# Side-chain swaps in a minibinder against a bacterial cytochrome c

A cysteine from the Cys-X-X-Cys-His motif, through which c-type cytochromes attach their heme, is the landmark of this site on cytochrome c from Pseudomonadota. The binder was a helical miniprotein of 71 residues. Nothing was measured: the structures were predicted, and each mutant was judged by computation on its modelled interface.

Target sequence: MNYRLAMATLAGALVASLSHAQGVVKGDPAKAQPTITQVCAVCHGTDGNSLTPVNPSLAGQHPEYTLKQLTNFKAQGGKPAERINAVMAGMVANLSADDMSNLAAYFASQKPKPRAARDPELAKIGQAIYRGGIMAKGVAACASCHSPNGAGMPTQFPRLSGQYAEYTEAQLNAFRAGERANDPNRMMRAIAAKLSDREIKALAEYMAGLR

Starting binder: SIKLEYKQYFEFFKHIVELIENGNPEVLKKNPFVRKNLKKYIEKVEKERGKMTEEEKKNIEKLKKFLEELK

Co-folded model of the target and the binder:
């Protein structure tokens, strides 16, 4: 087989993949307003700055991440939901794909409100892990994927900065236990499986105040 | 699992009780969809009432009272 023909085939597939991914987040924030006021705001706030620590803030989150989570809470095609949460499953059950895209665009446009760490000593432990990882355990620095300031990176790596410590701790625990399993290639489950309870609490504390 | 599902419902119940008592209950009064789901979740956990803590039972009763007052 000719190398030039094989190269052209691979290049064509790559271009199609990139074009398809860009079309996923065309939502209209204005069309999200009825769903925000009638469904989302009770827990997440009208602007996506959550009212209580068990419910995540959605303000300023990357729209691809938000769309993925909304989609993953919903059972589809006779298959169980990819992210298991009984309350969120009820909230998204009647949302269309367009509804979810509009919500993702809306929350991405909102300004996250800063929060502070409550325990500076625990936050220092969390900072060391976030920036440097845990070499002895093979835990990579969180900053290498989620950025040094916790803003994340579009498409795959969500914003972590300013999120409630209680929510972040709960998610790391859920990944470690395999209860949350919607991470691509088991990436977060593999990392969380190596973390102790103290390390999880420390990371959650640091991220809550990260800016 | 059923254990995780019930944990999630009781976390939601605690949030709604806090909203009613310490926040702005008007957002709940204006959200019939959320109230419908709340009723459905209460009915589901009531099947296992004997396994509830006293705090969980208390929160359920506060929620039932609030929903009744809206009729």

That cysteine, Cys43, lay among the target's Val39, Val42, Val87 and Met91 in a largely nonpolar patch. The binder's first helix brought Glu5, Gln8, Tyr9, Phe12 and His15 to the site, a loop supplied Asn31, and the third helix added Phe33, Val34 and Tyr41. Each mutant was built on, and compared with, the best design so far, which I call the template. All swaps were in the binder.

## F12M

F12M was predicted to bind far more weakly. In the template, the Phe12 ring rested against the target's Cys43, Val87 and Met91, whereas the mutant could not be placed with confidence. Methionine is hydrophobic too, so the broad, rigid shape of the ring probably mattered.

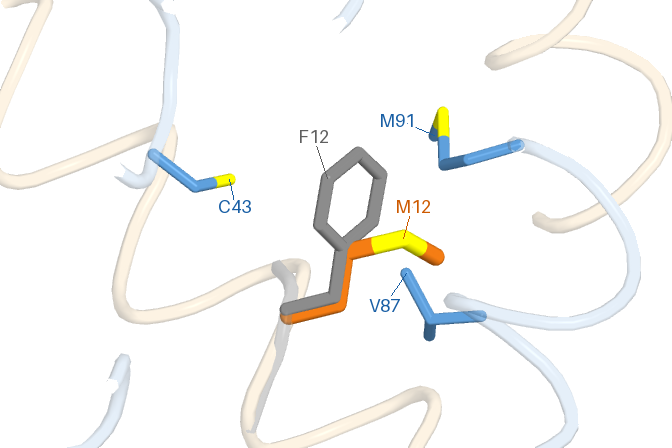
F12M laid onto the template's pose beside Cys43, Val87 and Met91, with the old side chain gray, the new one orange and target residues blue. Throughout, dashed lines are the polar contacts of just the one model drawn; only those that persist from model to model count as bonds in the text.

## E5Y

The E5Y mutant ranked worse. Glu5, early in the first helix, had leaned on the target's Ala86, and with tyrosine there the docking became uncertain. A stiff ring may have fitted less easily than a flexible, charged side chain.

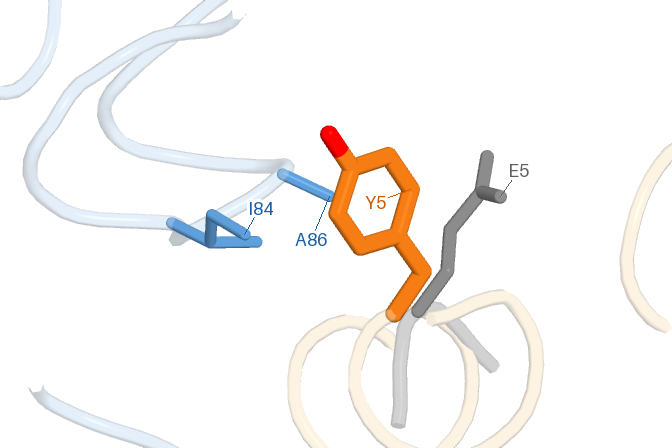
E5Y near the target's Ile84 and Ala86.

## E5F

E5F was computed to be unfavorable as well. No reliable arrangement emerged to show what replaced the contact between Glu5 and the target's Ala86. Since phenylalanine lacks tyrosine's hydroxyl, the common problem was presumably the ring or the loss of the carboxylate.

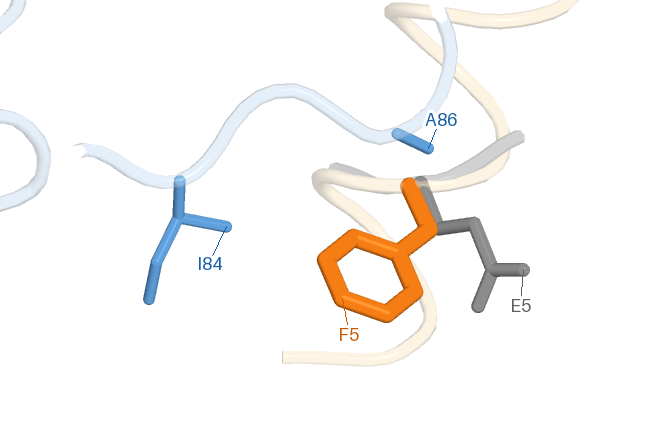
E5F with the target's Ile84 and Ala86.

## N31H

With N31H, the design was expected to be a much weaker binder. Asn31, in the loop before the third helix, had touched the target's Gln38 and hydrogen-bonded to the backbone of its Thr37. The mutant had no dependable binding mode. Histidine can also form hydrogen bonds, but its ring may have been too bulky so near the target's main chain.

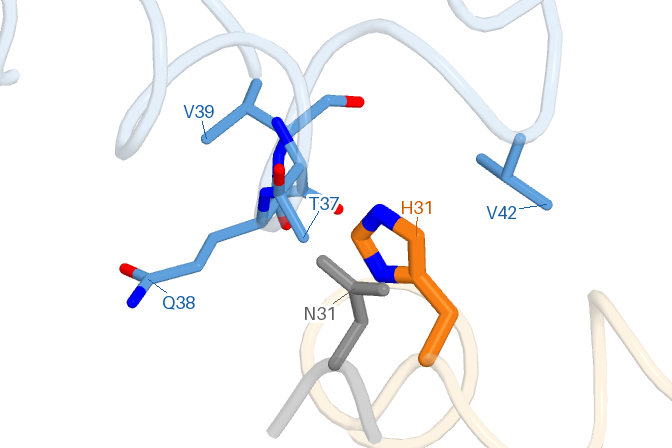
N31H alongside the target's Thr37, Gln38, Val39 and Val42.

## Q8L+Y41M

Q8L+Y41M was predicted to bind far worse. Gln8 had lain against the target's Asn85 and hydrogen-bonded to the backbone at Ile84 and Ala86, while Tyr41 met its Val87. Leucine's side chain cannot make such bonds, and methionine gave up the ring. The complex was poorly defined, and either swap could have been responsible.

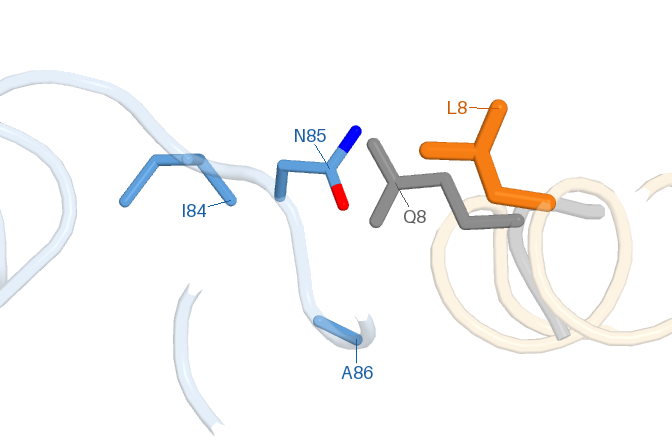
Q8L laid onto the template's pose, next to the target's Ile84, Asn85 and Ala86.

## V27S+Y41I

The V27S+Y41I mutant ranked far below the template. Val27, in the second helix, had only grazed the target's Val42, and Tyr41 had rested on its Val87. Both swaps removed nonpolar surface, and no trustworthy pose remained. This was another pair that deleted the ring at position 41, though that did not establish the cause.

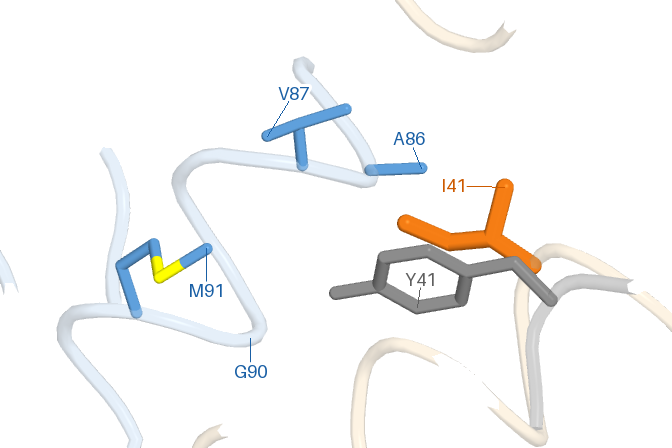
Y41I facing the target's Ala86, Val87, Gly90 and Met91.

## V34I+Y41W

V34I+Y41W was predicted to bind more tightly and became the template. Ile34 kept valine's contact with the target's Val42, Trp41 kept tyrosine's with Val87, and both now reached Met91. Elsewhere, the binder's Leu4 parted from the target's Glu179. The larger side chains plausibly buried more of the nonpolar patch, but their shares of the gain could not be separated.

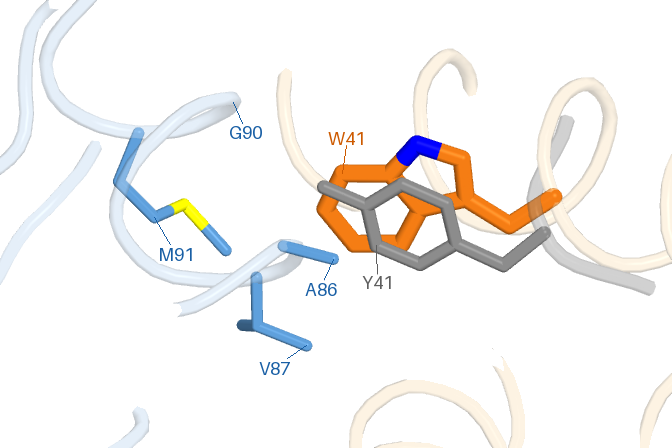
Y41W with the target's Ala86, Val87, Gly90 and Met91.

## F33K+W41F

F33K+W41F was computed to be strongly unfavorable. Phe33 had covered the target's Val39 and Met91; lysine left both and hydrogen-bonded to Gln38. Phe41 still met the target's Val87 and Met91, and touched Gly90 too. The contacts pointed toward lost hydrophobic cover at position 33, although the smaller ring at 41 could also have contributed.

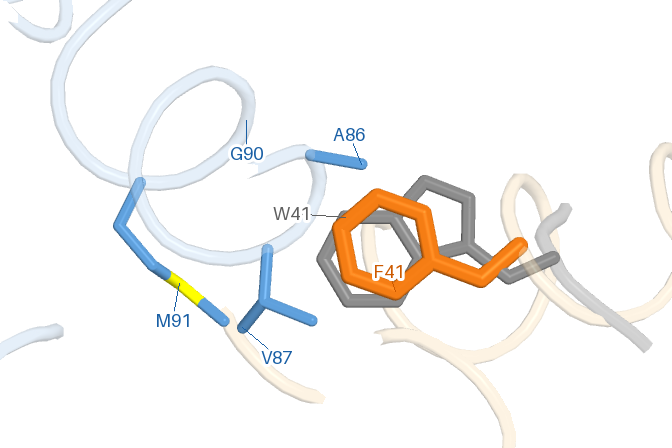
W41F opposite the target's Ala86, Val87, Gly90 and Met91.

## F33L

The F33L mutant was expected to be a stronger binder, and it was carried forward. Leucine sat against the same target residues as phenylalanine, Val39 and Met91, so this position did not need a ring. One turn along the helix, the binder's Asn37 gained a hydrogen bond to the backbone of the target's Gly90. The more compact side chain may have let the helix settle into a better fit.

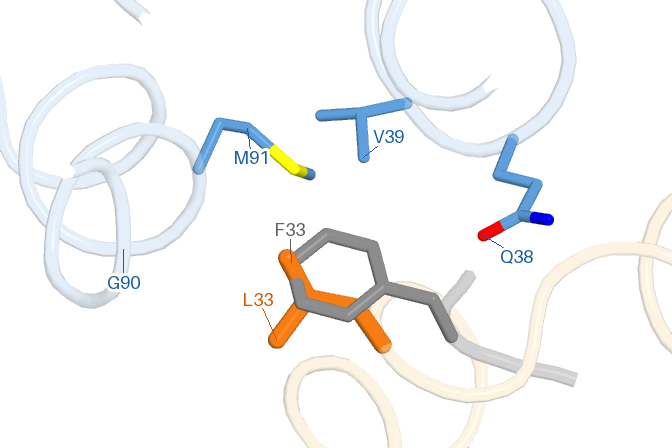
F33L among the target's Gln38, Val39, Gly90 and Met91.

## N31S

N31S was predicted to bind better and took over as the template. By this stage Asn31 merely rested against the target's Gln38, whereas serine hydrogen-bonded to that residue's backbone. The binder's Leu19 lost touch with the target's Val42, evidently an affordable change. Taken with the histidine result, this suggested that the loop suited a small polar side chain able to approach the main chain closely.

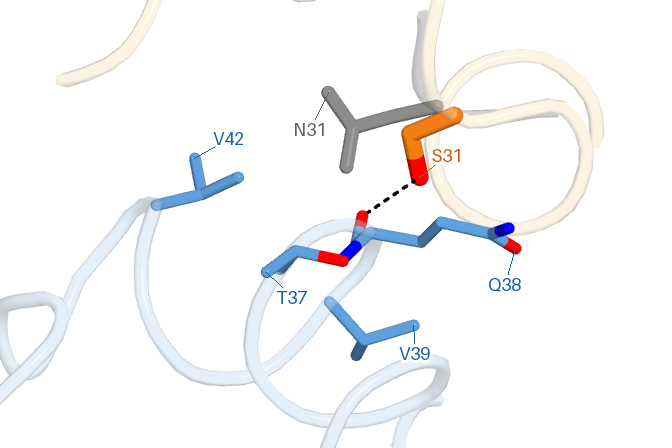
N31S beside the target's Thr37, Gln38, Val39 and Val42.

## E26K+I34V

E26K+I34V was predicted to bind much more weakly. Glu26, in the second helix, had no persistent partner on the target, while Ile34 had bridged its Val42 and Met91. The mutant's position on the target was unresolved. Shortening the isoleucine may have weakened that bridge, but the accompanying charge reversal prevented a clean assignment.

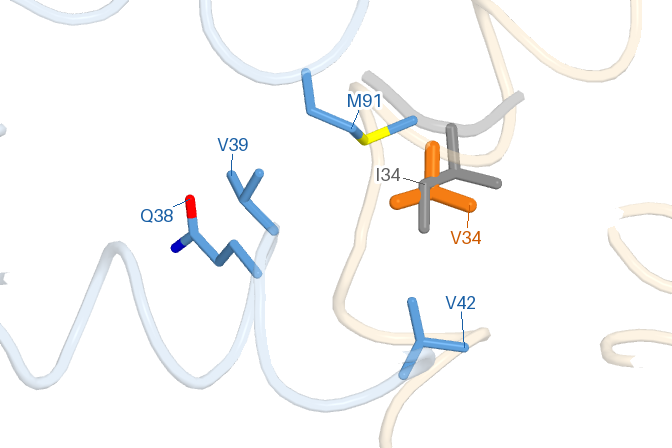
I34V with the target's Gln38, Val39, Val42 and Met91.

## F12R

F12R ranked far worse. Arginine replaced the ring lying against the target's Cys43, Val87 and Met91, and no convincing complex was obtained. Burying a charge among those side chains would be costly. Because uncharged methionine had also fared badly, the simplest reading was that this spot needed phenylalanine's shape as well as its hydrophobicity.

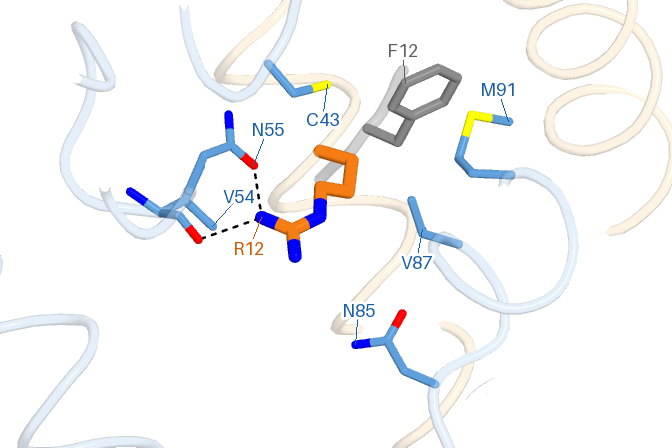
F12R near target residues including Cys43, Asn55, Val87 and Met91.

## L33Y

The L33Y swap was computed to be unfavorable. Tyrosine retained leucine's contacts with the target's Val39 and Met91 and even added a hydrogen bond to the Gly90 backbone. However, the binder's Asn37 no longer nestled against Gly90, and its Ile34 moved from the target's Val42 to Val39. The ring seemed to disturb its neighbors by more than the new bond repaid, consistent with leucine having outranked phenylalanine.

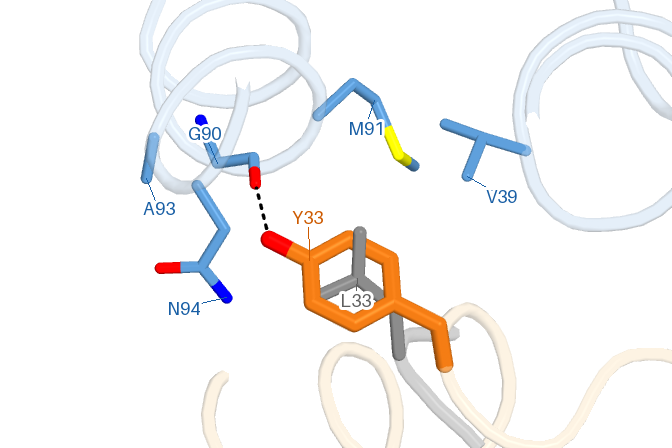
L33Y with target residues including Val39, Gly90 and Met91.

## W41F

On its own, W41F was predicted to bind worse. Tryptophan had stretched across the target's Val87, Gly90 and Met91, but phenylalanine kept only Val87. The binder's Leu33 also lost Met91, and its Val27 lost Val42. A new hydrogen bond from Gln8 to the target's Ile84 backbone and a contact between Ile34 and the target's Val39 did not compensate. This single swap supported a role for the indole's breadth, which probably steadied the surrounding contacts too.

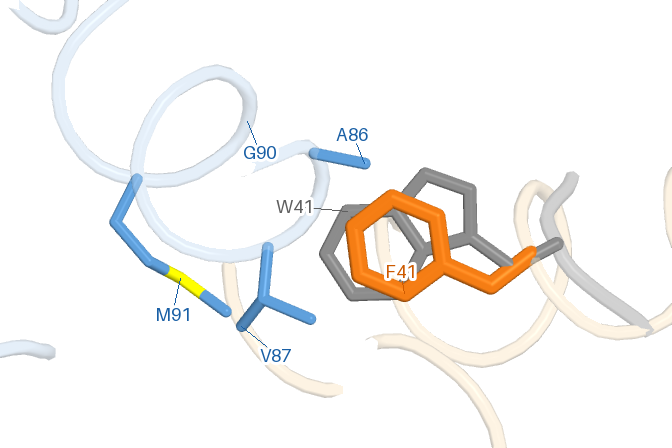
The single W41F swap beside the target's Ala86, Val87, Gly90 and Met91.

## K30E

K30E left the ranking essentially unchanged, and the template kept its lysine. At this position in the second helix, lysine and glutamate alike only brushed the target's Gln38. A side chain so far toward the edge apparently tolerated either charge.

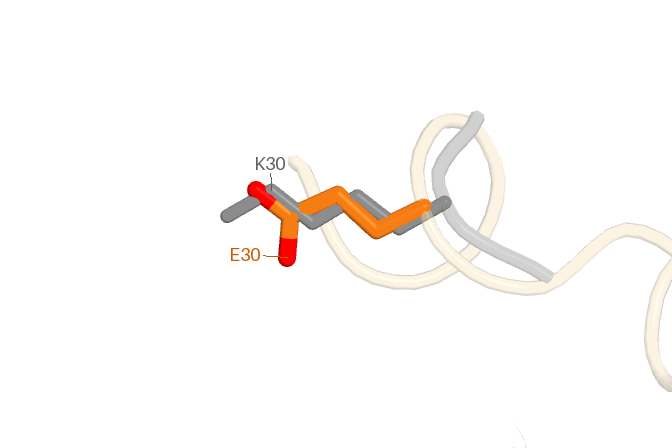
K30E, with no target residue near enough to be drawn.

## V27E+L33N

V27E+L33N was expected to be a far weaker binder. Val27 had rested on the target's Val42; glutamate instead met its Ala41 and hydrogen-bonded to Thr46. Asn33 gave up leucine's hold on Val39 and Met91, just skimming Gln38 and Val39. The binder's Ser31 picked up the target's Gln38 and a bond to the Thr37 backbone, and Ile34 reached Val39. These additions seemed a poor exchange for the lost hydrophobic contacts, though neither swap could be blamed alone.

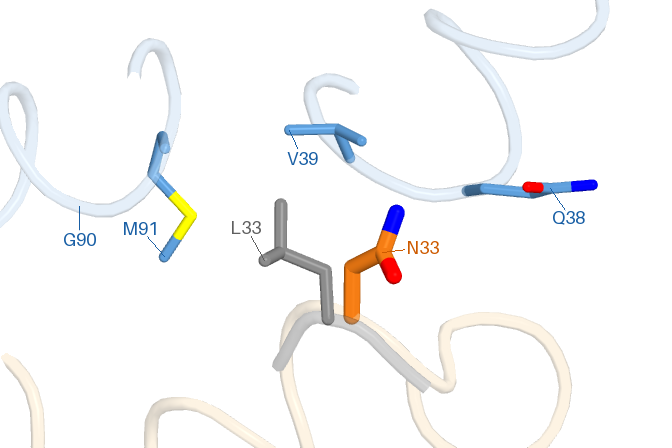
L33N with the target's Gln38, Val39, Gly90 and Met91.

## N37K

The N37K mutant ranked worse. The binder's Asn37 had both touched the target's Gly90 and hydrogen-bonded to its backbone, and lysine kept the contact without the bond. Leu33 came away from the target's Met91 and Trp41 from Gly90, although His15 gained a hydrogen bond to the target's Asn55. Glycine leaves the main chain accessible, and the short amide probably used that opening to hold the third helix in place.

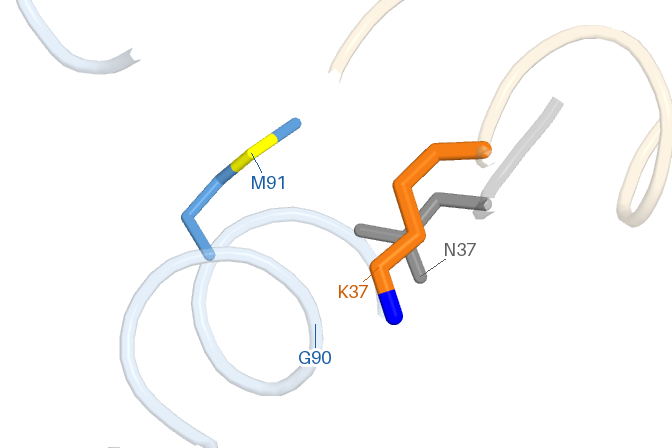
N37K next to the target's Gly90 and Met91.

## The final design: N31S+F33L+V34I+Y41W

The best design was the template established by N31S, which also carried F33L, V34I and Y41W. It ranked far better than the starting binder, and its interface was predicted with confidence.

Final binder: SIKLEYKQYFEFFKHIVELIENGNPEVLKKSPLIRKNLKKWIEKVEKERGKMTEEEKKNIEKLKKFLEELK

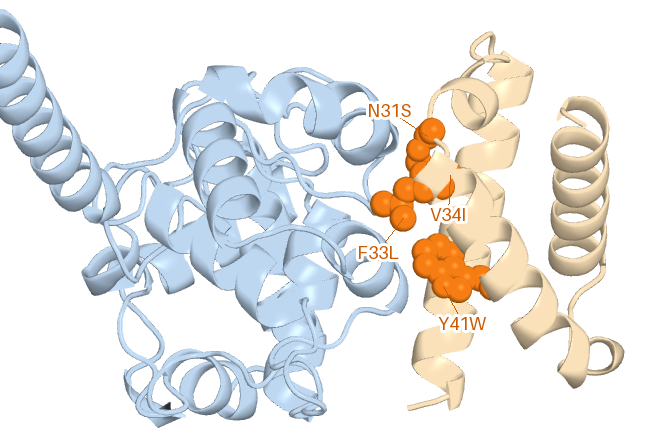
The whole final complex, with the target pale blue, the binder pale orange and the side chains that differ from the start as orange spheres.

## What this target wanted from a binder

The predictions favored a closely fitted hydrophobic cluster around the target's Met91. The binder's Phe12 also covered Cys43 and Val87, Leu33 reached Val39, Ile34 reached Val42, and Trp41 extended over Val87 and Gly90. The preferred side chains were phenylalanine at 12, a compact aliphatic group at 33 and a broad indole at 41. Isoleucine at 34 and valine at 27, both against the target's Val42, belonged to the best design but were never tested alone.

Around this cluster, the models favored neutral polar residues bonded to the target's backbone: Ser31 to Gln38 and Asn37 to Gly90. Gln8 and His15 did likewise at the target's Ala86 and Val42, though their individual worth was not established. Glu5 and Tyr9 lay against the target's Ala86, while peripheral position 30 accepted either charge.

The computed results argued against flexible or charged replacements at 12, aromatic rings at 5, histidine at 31, tyrosine at 33, a smaller ring at 41 and lysine at 37. Lysine and asparagine at 33 also looked unpromising, albeit only in double mutants. New hydrogen bonds did not rescue mutants that disturbed the hydrophobic cluster, so the predictions favored fitting that cluster first and adding polar contacts that left it intact.